Student: How can a nanobody grip a site that mixes oily side chains, which favor burial, with acidic ones, which resist losing water? The target is a phosphopantetheine-binding protein from an unclassified Thiocapsa.

Target: MFDDIEETLRDIISKSLKVDKDLIQKDSSLEDWGGDSLDFIETLFAIETQFDIGLPDVGGGRDLNFEKLANMVREQVAKRS

Starting nanobody: QVQLQESGGGLVQAGGSLRLSCAASGSTLYAIAWGWYRQAPGKQRELLASISWDGSTNYADSVKDRFTISRDNAKNTVYLQINSLKPEDTAVYYCNSERVSRGGEEYNYWGQGTQVTVSS

Predicted starting complex, target first:
């Protein structure tokens, strides 16, 4: 379950931002992966669609890395009724 | 759908400081930018500071040494620290947020404003 969420997230991010999965490291951020704001927003919507969840408002700053994004997704999946 | 609420304004003596807050609620749209503006009576609304989705900031030259924009994404809130206030800073201060829908449509949302009055 947990590994599946992270692998699915890496697939979504890689496709949406056209970035190699190997660059989507636990401590890297969307800013490091080279997308613009619309690419970032489309990625978040794709994640919401894939997992049937709503994410809180997020930014592309260095405080939001892959590990934090994955934790947010896990939390929202767990709350889904 | 998005509602923005400013707070933290008031009456302050020249040389003083205030921290303005703007909280968003009801949002199903993601922010691509936040901005702080002000408008004094009889003047045009003036952009003071903005913060983009990636955390980069921009400031009007008139305030860049005195004002600082910041955000707390977890609280869906943006802040403006306003220091070394002068009587000419007296105005209504407005928060703005640029947001994007799933269809890629861009929307601008505005708060109702918070009054800052600087006495000599």
């Amino acid at each position: 379950m947990f590994d599946d969420i992270e692998e699915t997230l890496r697939d979504i991010i890689s496709k949406s931002l056209k970035v190699d999965k190997d660059l989507i490291q636990k401590d890297s951020s969307l800013e490091d992966w080279g997308g613009d704001s619309l690419d970032f927003i489309e990625t978040l919507f794709a994640i919401e669609t894939q997992f049937d969840i709503g994410l809180p408002d997020v930014g592309g700053g260095r405080d939001l890395n892959f590990e934090k994004l994955a934790n947010m997704v896990r939390e929202q999946v767990a709350k889904r009724s | 759908q998005v509602q923005l609420q400013e707070s933290g304004g008031g009456l302050v003596q020249a040389g003083g400081s205030l921290r303005l807050s703007c909280a968003a609620s009801g949002s199903t749209l993601y922010a691509i930018a936040w901005g702080w503006y002000r408008q004094a009576p009889g003047k045009q609304r003036e952009l003071l500071a903005s913060i983009s989705w990636d955390g980069s900031t921009n400031y009007a030259d008139s305030v860049k040494d005195r004002f600082t924009i910041s955000r707390d994404n977890a609280k869906n809130t943006v802040y403006l620290q306003i220091n070394s206030l002068k009587p000419e800073d007296t105005a209504v201060y407005y928060c703005n947020s640029e947001r994007v829908s799933r269809g890629g449509e861009e929307y601008n949302y505005w708060g109702q404003g918070t009054q800052v009055t600087v006495s000599s």

Tutor: Every structure and binding effect here is predicted by computation, not measured. Numbering runs sequentially along each chain, and changes are always in the binder.

Student: What comes of p.Ala31Ser in the CDR1 loop, with p.Arg99Tyr and p.Arg102Val in CDR3?

Tutor: Predicted affinity falls. Losing positive charge may hurt against an acidic target, but neither this design nor the start can be placed on it reliably.

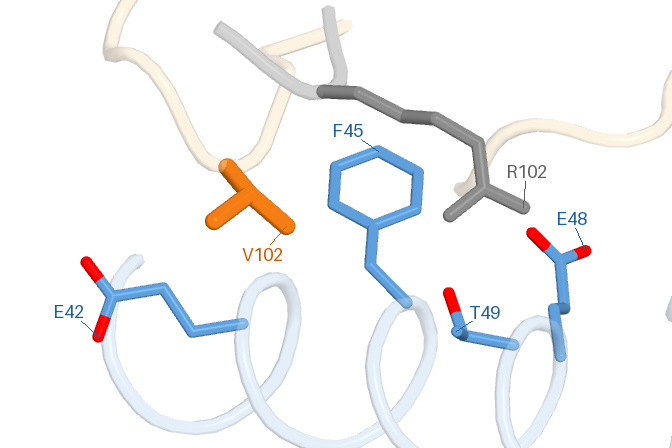
The change p.Arg102Val, old side chain gray and new orange, with target Glu42, Phe45 and Glu48 in blue. These views use one predicted model apiece and draw its polar contacts as dashes; the text goes by what most predictions agree on, which may be fewer bonds.

Student: And p.Tyr30Glu with p.Ser101Ala, in the same loops?

Tutor: Predicted affinity is lower than the start's. The added acid might repel the target, though the binding geometry remains uncertain.

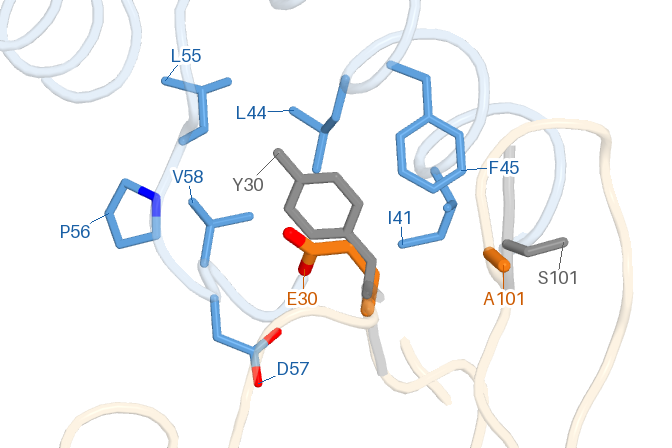
Changes p.Tyr30Glu and p.Ser101Ala, with target Ile41, Leu44 and Phe45.

Student: What about p.Ala31Pro and p.Arg102Lys?

Tutor: Again, predicted affinity falls. Proline restricts the backbone and lysine preserves the charge, but there are no dependable contacts to interpret.

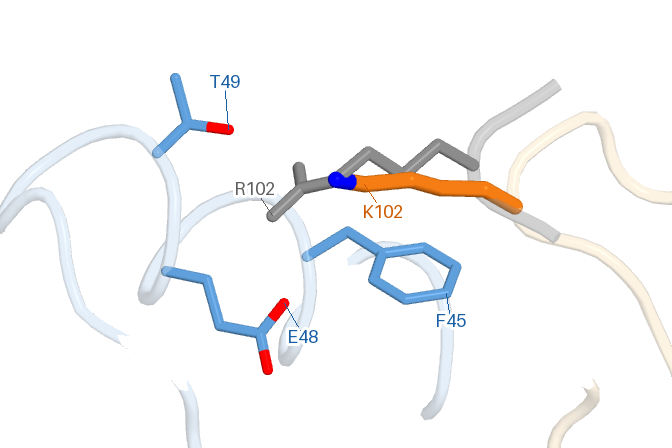
The change p.Arg102Lys, with target Phe45, Glu48 and Thr49.

Student: How do p.Val100Thr and p.Arg102Tyr fare?

Tutor: Predicted affinity is lower, so the start remains the current lead. CDR3 loses a hydrophobic side chain and a charge, with no trustworthy structure to show which matters.

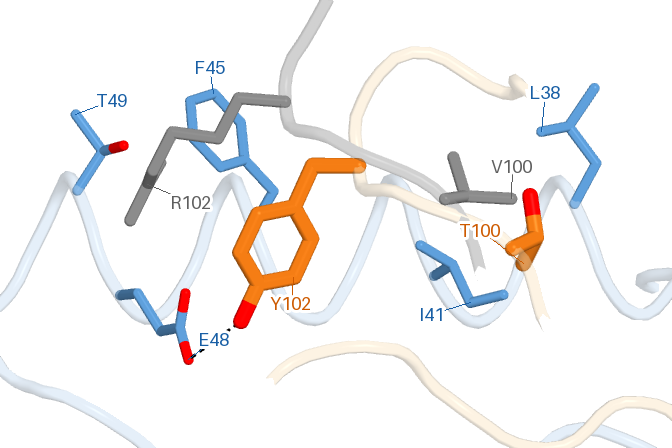
Changes p.Val100Thr and p.Arg102Tyr, with target Leu38, Ile41 and Phe45.

Student: What of p.Trp53Phe and p.Asp54Ser in CDR2?

Tutor: Predicted affinity rises, and both are kept. A credible interface emerges: binder Phe53 nestles against target Ser37, Phe40, Ile41, Gly59 and Gly60, with a backbone-to-backbone hydrogen bond to Gly60. Binder Ser54 only grazes the target. The smaller ring may fit better, or removing an acid may ease repulsion.

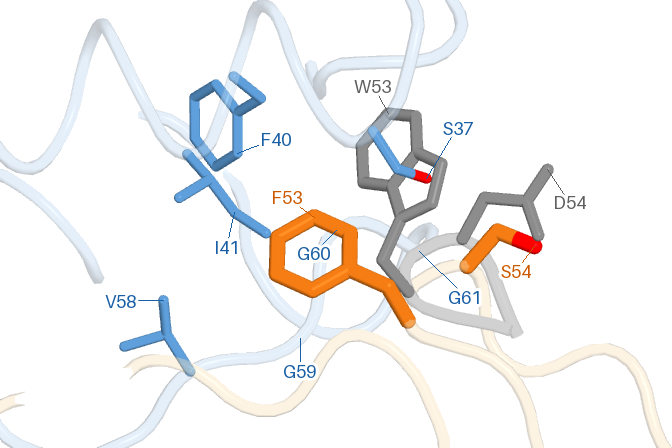
Changes p.Trp53Phe and p.Asp54Ser, with target Ser37, Phe40, Ile41 and Gly60.

Student: Then p.Ser54Thr, with p.Gly104Lys and p.Glu106Arg in CDR3?

Tutor: Predicted affinity is higher, making this the current lead. Where glycine has no lasting contact, binder Lys104 forms a salt bridge with target Asp39 and lies against Leu38 and Glu42. Binder Thr54 and Arg106 turn glancing contacts into packing, on target Gly60 and Leu38 respectively. Complementary charge plausibly helps, though no change is isolated.

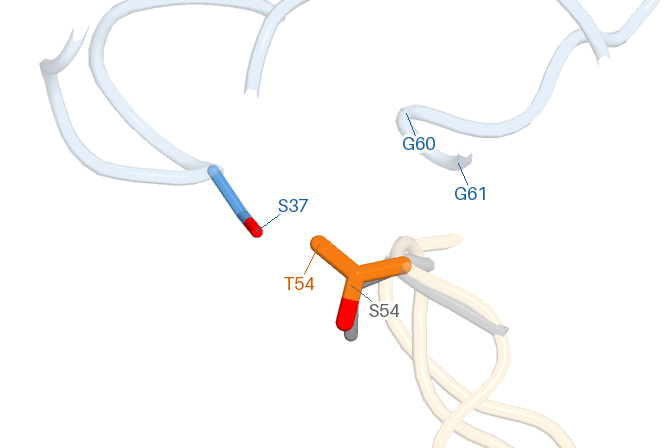
The change p.Ser54Thr, with target Ser37, Gly60 and Gly61.

Student: What follows from p.Phe53Trp, p.Thr54Ser and p.Gly103Thr?

Tutor: Predicted affinity falls sharply, and the binder's placement becomes uncertain again. Tryptophan may crowd the phenylalanine's niche, or threonine may disrupt binder Gly103's backbone hydrogen bond to target Glu42.

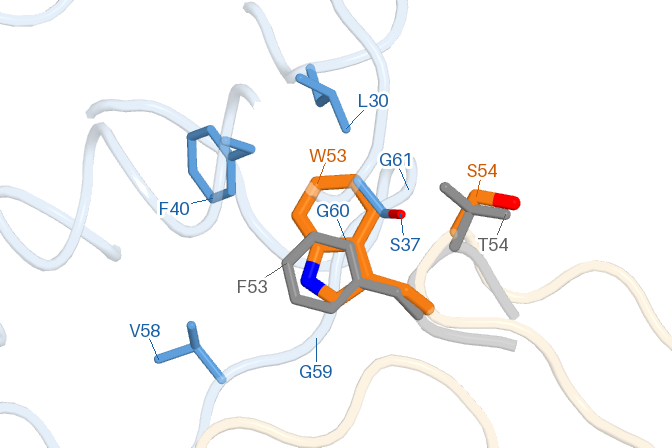
Changes p.Phe53Trp and p.Thr54Ser, with target Ser37, Phe40 and Gly60.

Student: And p.Thr28Gly with p.Leu29Thr in CDR1?

Tutor: Predicted affinity rises greatly, and both join the current lead. Binder position 28 brushes target Phe45 before and after, while Thr29 gains faint contact with target Phe45 and Asp57. Binder Tyr30 loses its packing on target Val58, and binder Arg102 its hydrogen bond to target Phe45's backbone. These contacts don't explain the gain; perhaps the loop bends more comfortably.

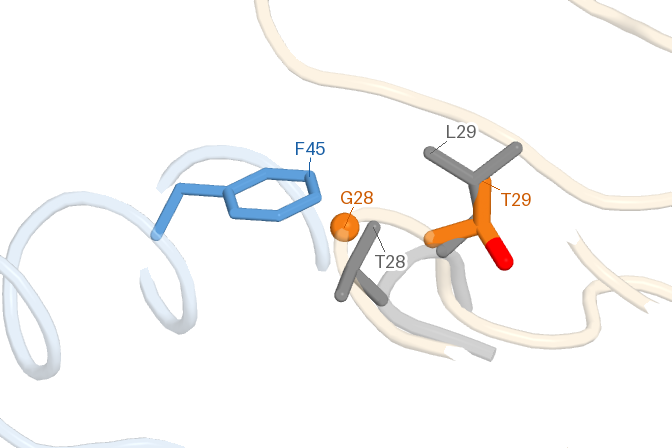
Changes p.Thr28Gly and p.Leu29Thr, with target Phe45.

Student: How does a trial of p.Tyr30Met and p.Gly103Ser go?

Tutor: Predicted affinity is lower. Binder Tyr30 rests against target Ile41, Leu44, Phe45, Glu48 and Leu55, hydrogen-bonding to Glu48; methionine loses Glu48 and Leu55. Serine also forfeits the glycine's bond to target Glu42, so either could be responsible.

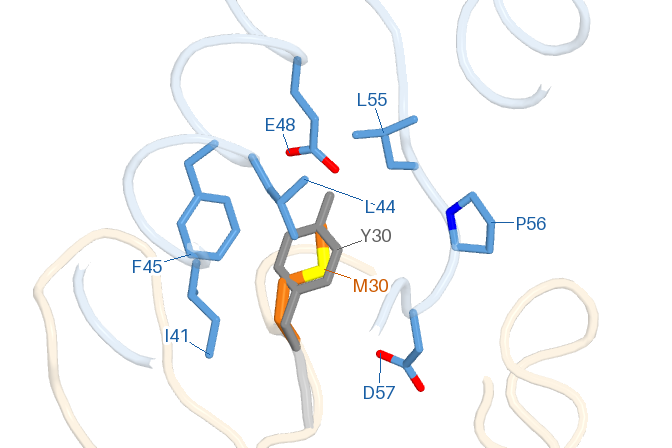
The change p.Tyr30Met, with target Phe45, Glu48 and Leu55.

Student: What about p.Phe53Asn and p.Arg99Trp?

Tutor: Predicted affinity falls steeply. Asparagine hydrogen-bonds to target Ser37 but abandons the ring's packing against Phe40, Ile41 and Val58. Tryptophan reduces a salt bridge with target Asp57 to a light touch. New polar contacts, including binder Arg71's bridge to that aspartate, apparently cannot compensate.

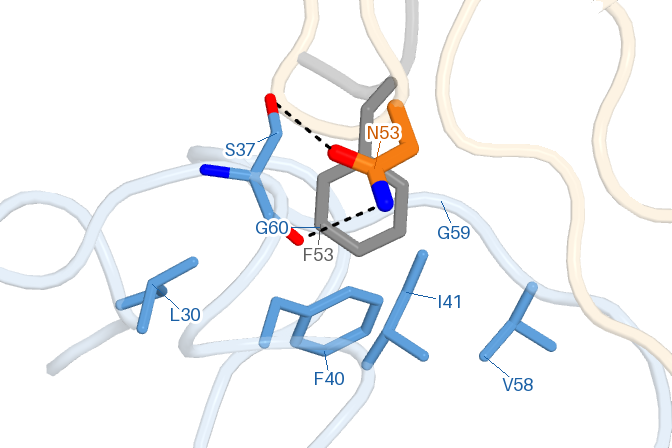
The change p.Phe53Asn, with target Ser37, Phe40 and Ile41.

Student: And p.Thr29Tyr with p.Ala31Asn?

Tutor: Predicted affinity is lower, for no reason the contacts reveal. Binder position 29 still skims target Phe45 and Asp57, and position 31 keeps its backbone hydrogen bond to that aspartate.

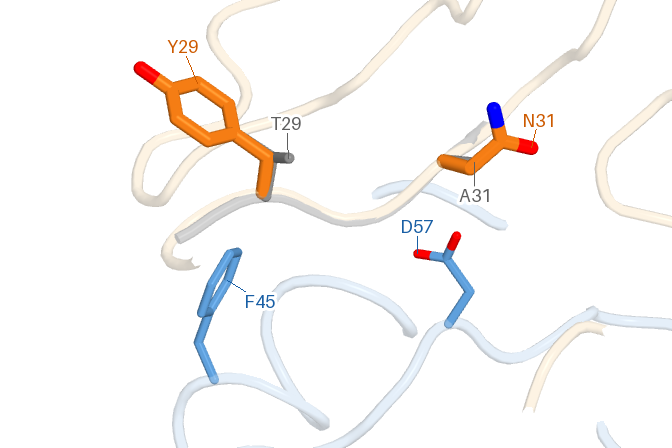
Changes p.Thr29Tyr and p.Ala31Asn, with target Phe45 and Asp57.

Student: What happens with p.Tyr30Met, p.Ile32Gly and p.Trp34Asn, all in CDR1?

Tutor: Predicted affinity is far lower. Methionine again misses target Glu48 and Leu55. Binder Ile32 and Trp34 have only marginal target contacts to lose, so their replacement may instead weaken the loop's internal support.

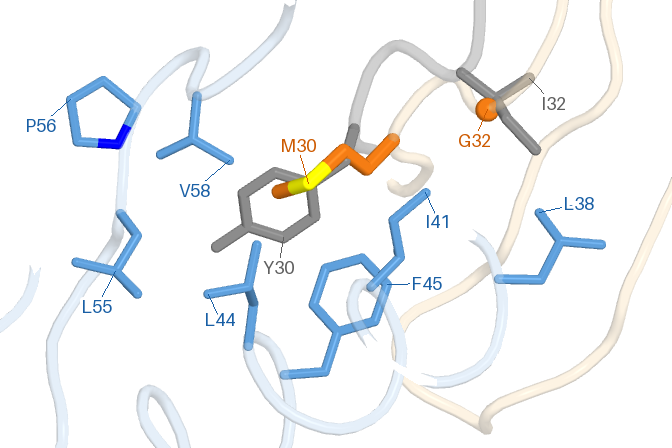
Changes p.Tyr30Met and p.Ile32Gly, with target Leu38, Ile41 and Phe45.

Student: How about p.Thr29Val and p.Trp34Met?

Tutor: Predicted affinity falls a long way. Valine keeps threonine's light contacts, while methionine loses tryptophan's brush with target Asp57. Binder Ala31 and Asn73 also lose their hold on that aspartate, suggesting that Trp34 may help position its neighbors.

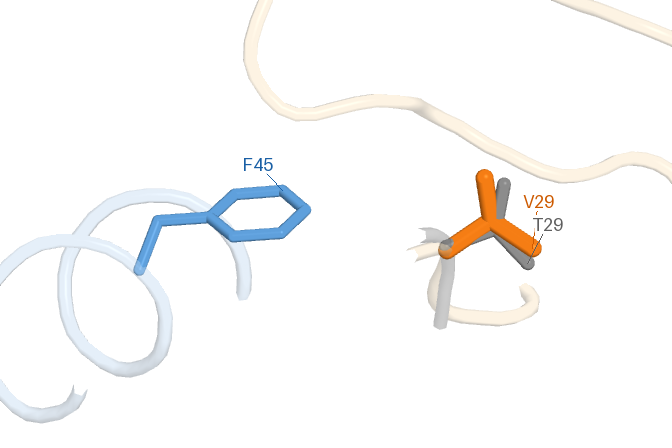
The change p.Thr29Val, with target Phe45.

Student: What do p.Phe53Val and p.Ser101His do?

Tutor: Predicted affinity is much lower. Valine retains target Ser37, Phe40 and the Gly60 backbone bond, but seems too short for Ile41 and Val58. Histidine loses serine's slight contact with target Glu42, and neighboring binder residues lose their bonds to target Asp39 and Glu42. Both loops may contribute.

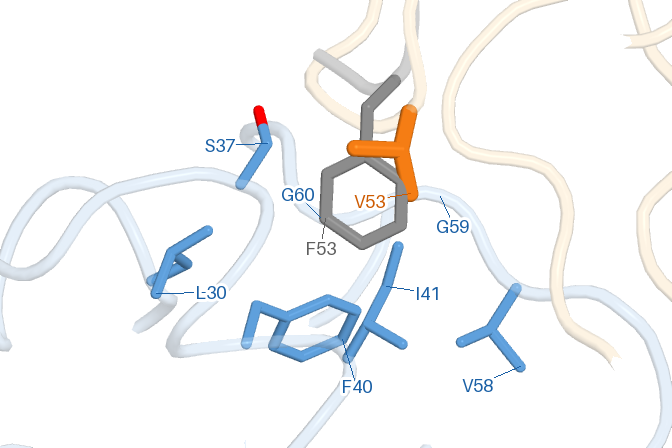
The change p.Phe53Val, with target Phe40, Ile41 and Val58.

Student: And p.Tyr30Phe with p.Ala31Arg?

Tutor: Predicted affinity falls heavily. Phenylalanine preserves the packing but lacks the hydroxyl that bonds to target Glu48, and binder Arg102's salt bridge to that glutamate disappears too. Binder Arg31 keeps the backbone bond to target Asp57. Leaving an acid unpartnered could be costly, although arginine's bulk may also matter.

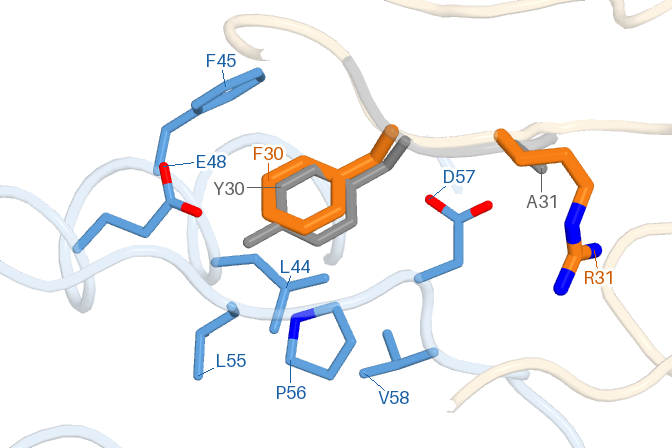
Changes p.Tyr30Phe and p.Ala31Arg, with target Phe45, Glu48 and Asp57.

Student: What of p.Tyr30Met with p.Gly103Arg?

Tutor: Predicted affinity is lower. Methionine reaches target Leu55 here but still misses Glu48. Arginine finds no stable partner and loses the glycine's bond to target Glu42, though binder Lys104 gains a salt bridge there. Extra positive charge seems insufficient to offset the losses.

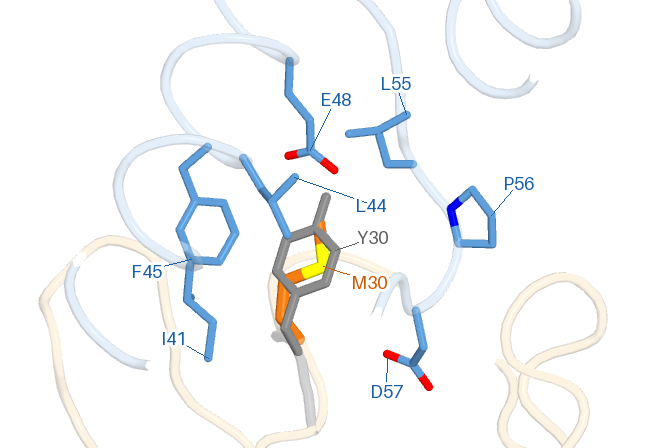
The change p.Tyr30Met, with target Ile41, Glu48 and Leu55.

Student: Which design comes out best overall?

Tutor: The current lead, carrying p.Thr28Gly, p.Leu29Thr, p.Trp53Phe, p.Asp54Thr, p.Gly104Lys and p.Glu106Arg. Its predicted affinity is far higher than the start's, and its interface is confidently modelled.

Final nanobody: QVQLQESGGGLVQAGGSLRLSCAASGSGTYAIAWGWYRQAPGKQRELLASISFTGSTNYADSVKDRFTISRDNAKNTVYLQINSLKPEDTAVYYCNSERVSRGKERYNYWGQGTQVTVSS

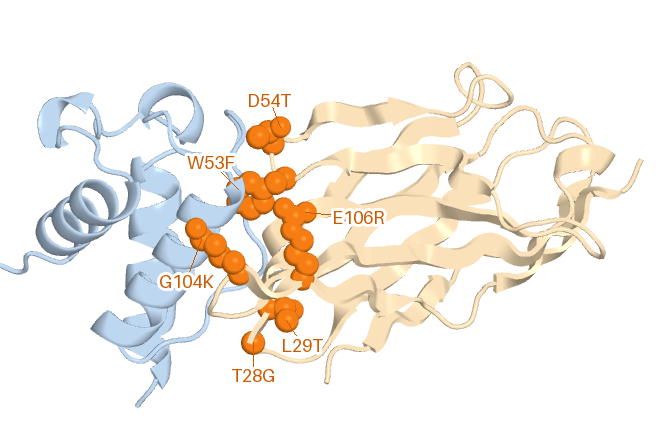
The final complex, target pale blue and binder pale orange, with side chains that differ from the start as orange spheres.

Student: So what does this target want from a binder?

Tutor: The predictions favor aromatic rings on its oily patches: binder Phe53 against target Phe40, Ile41 and the Val58 to Gly60 loop, and binder Tyr30 against target Leu44, Phe45 and Leu55, its hydroxyl reaching Glu48.

They also favor partners for the acids. Binder Arg99, Arg102 and Lys104 pair with target Asp57, Glu48 and Asp39 respectively, while the backbones of binder Ala31 and Gly103 bond to target Asp57 and Glu42. Binder Val100 and Arg106 cover target Leu38, and framework Asn73 and Asn76 meet the target's Asp57 loop.

Keep binder positions 28, 29 and 31 small, and avoid replacing Tyr30, Trp34, Phe53 or Gly103, or stripping CDR3 of its arginines. Since every trial combines changes, each preference remains an inference.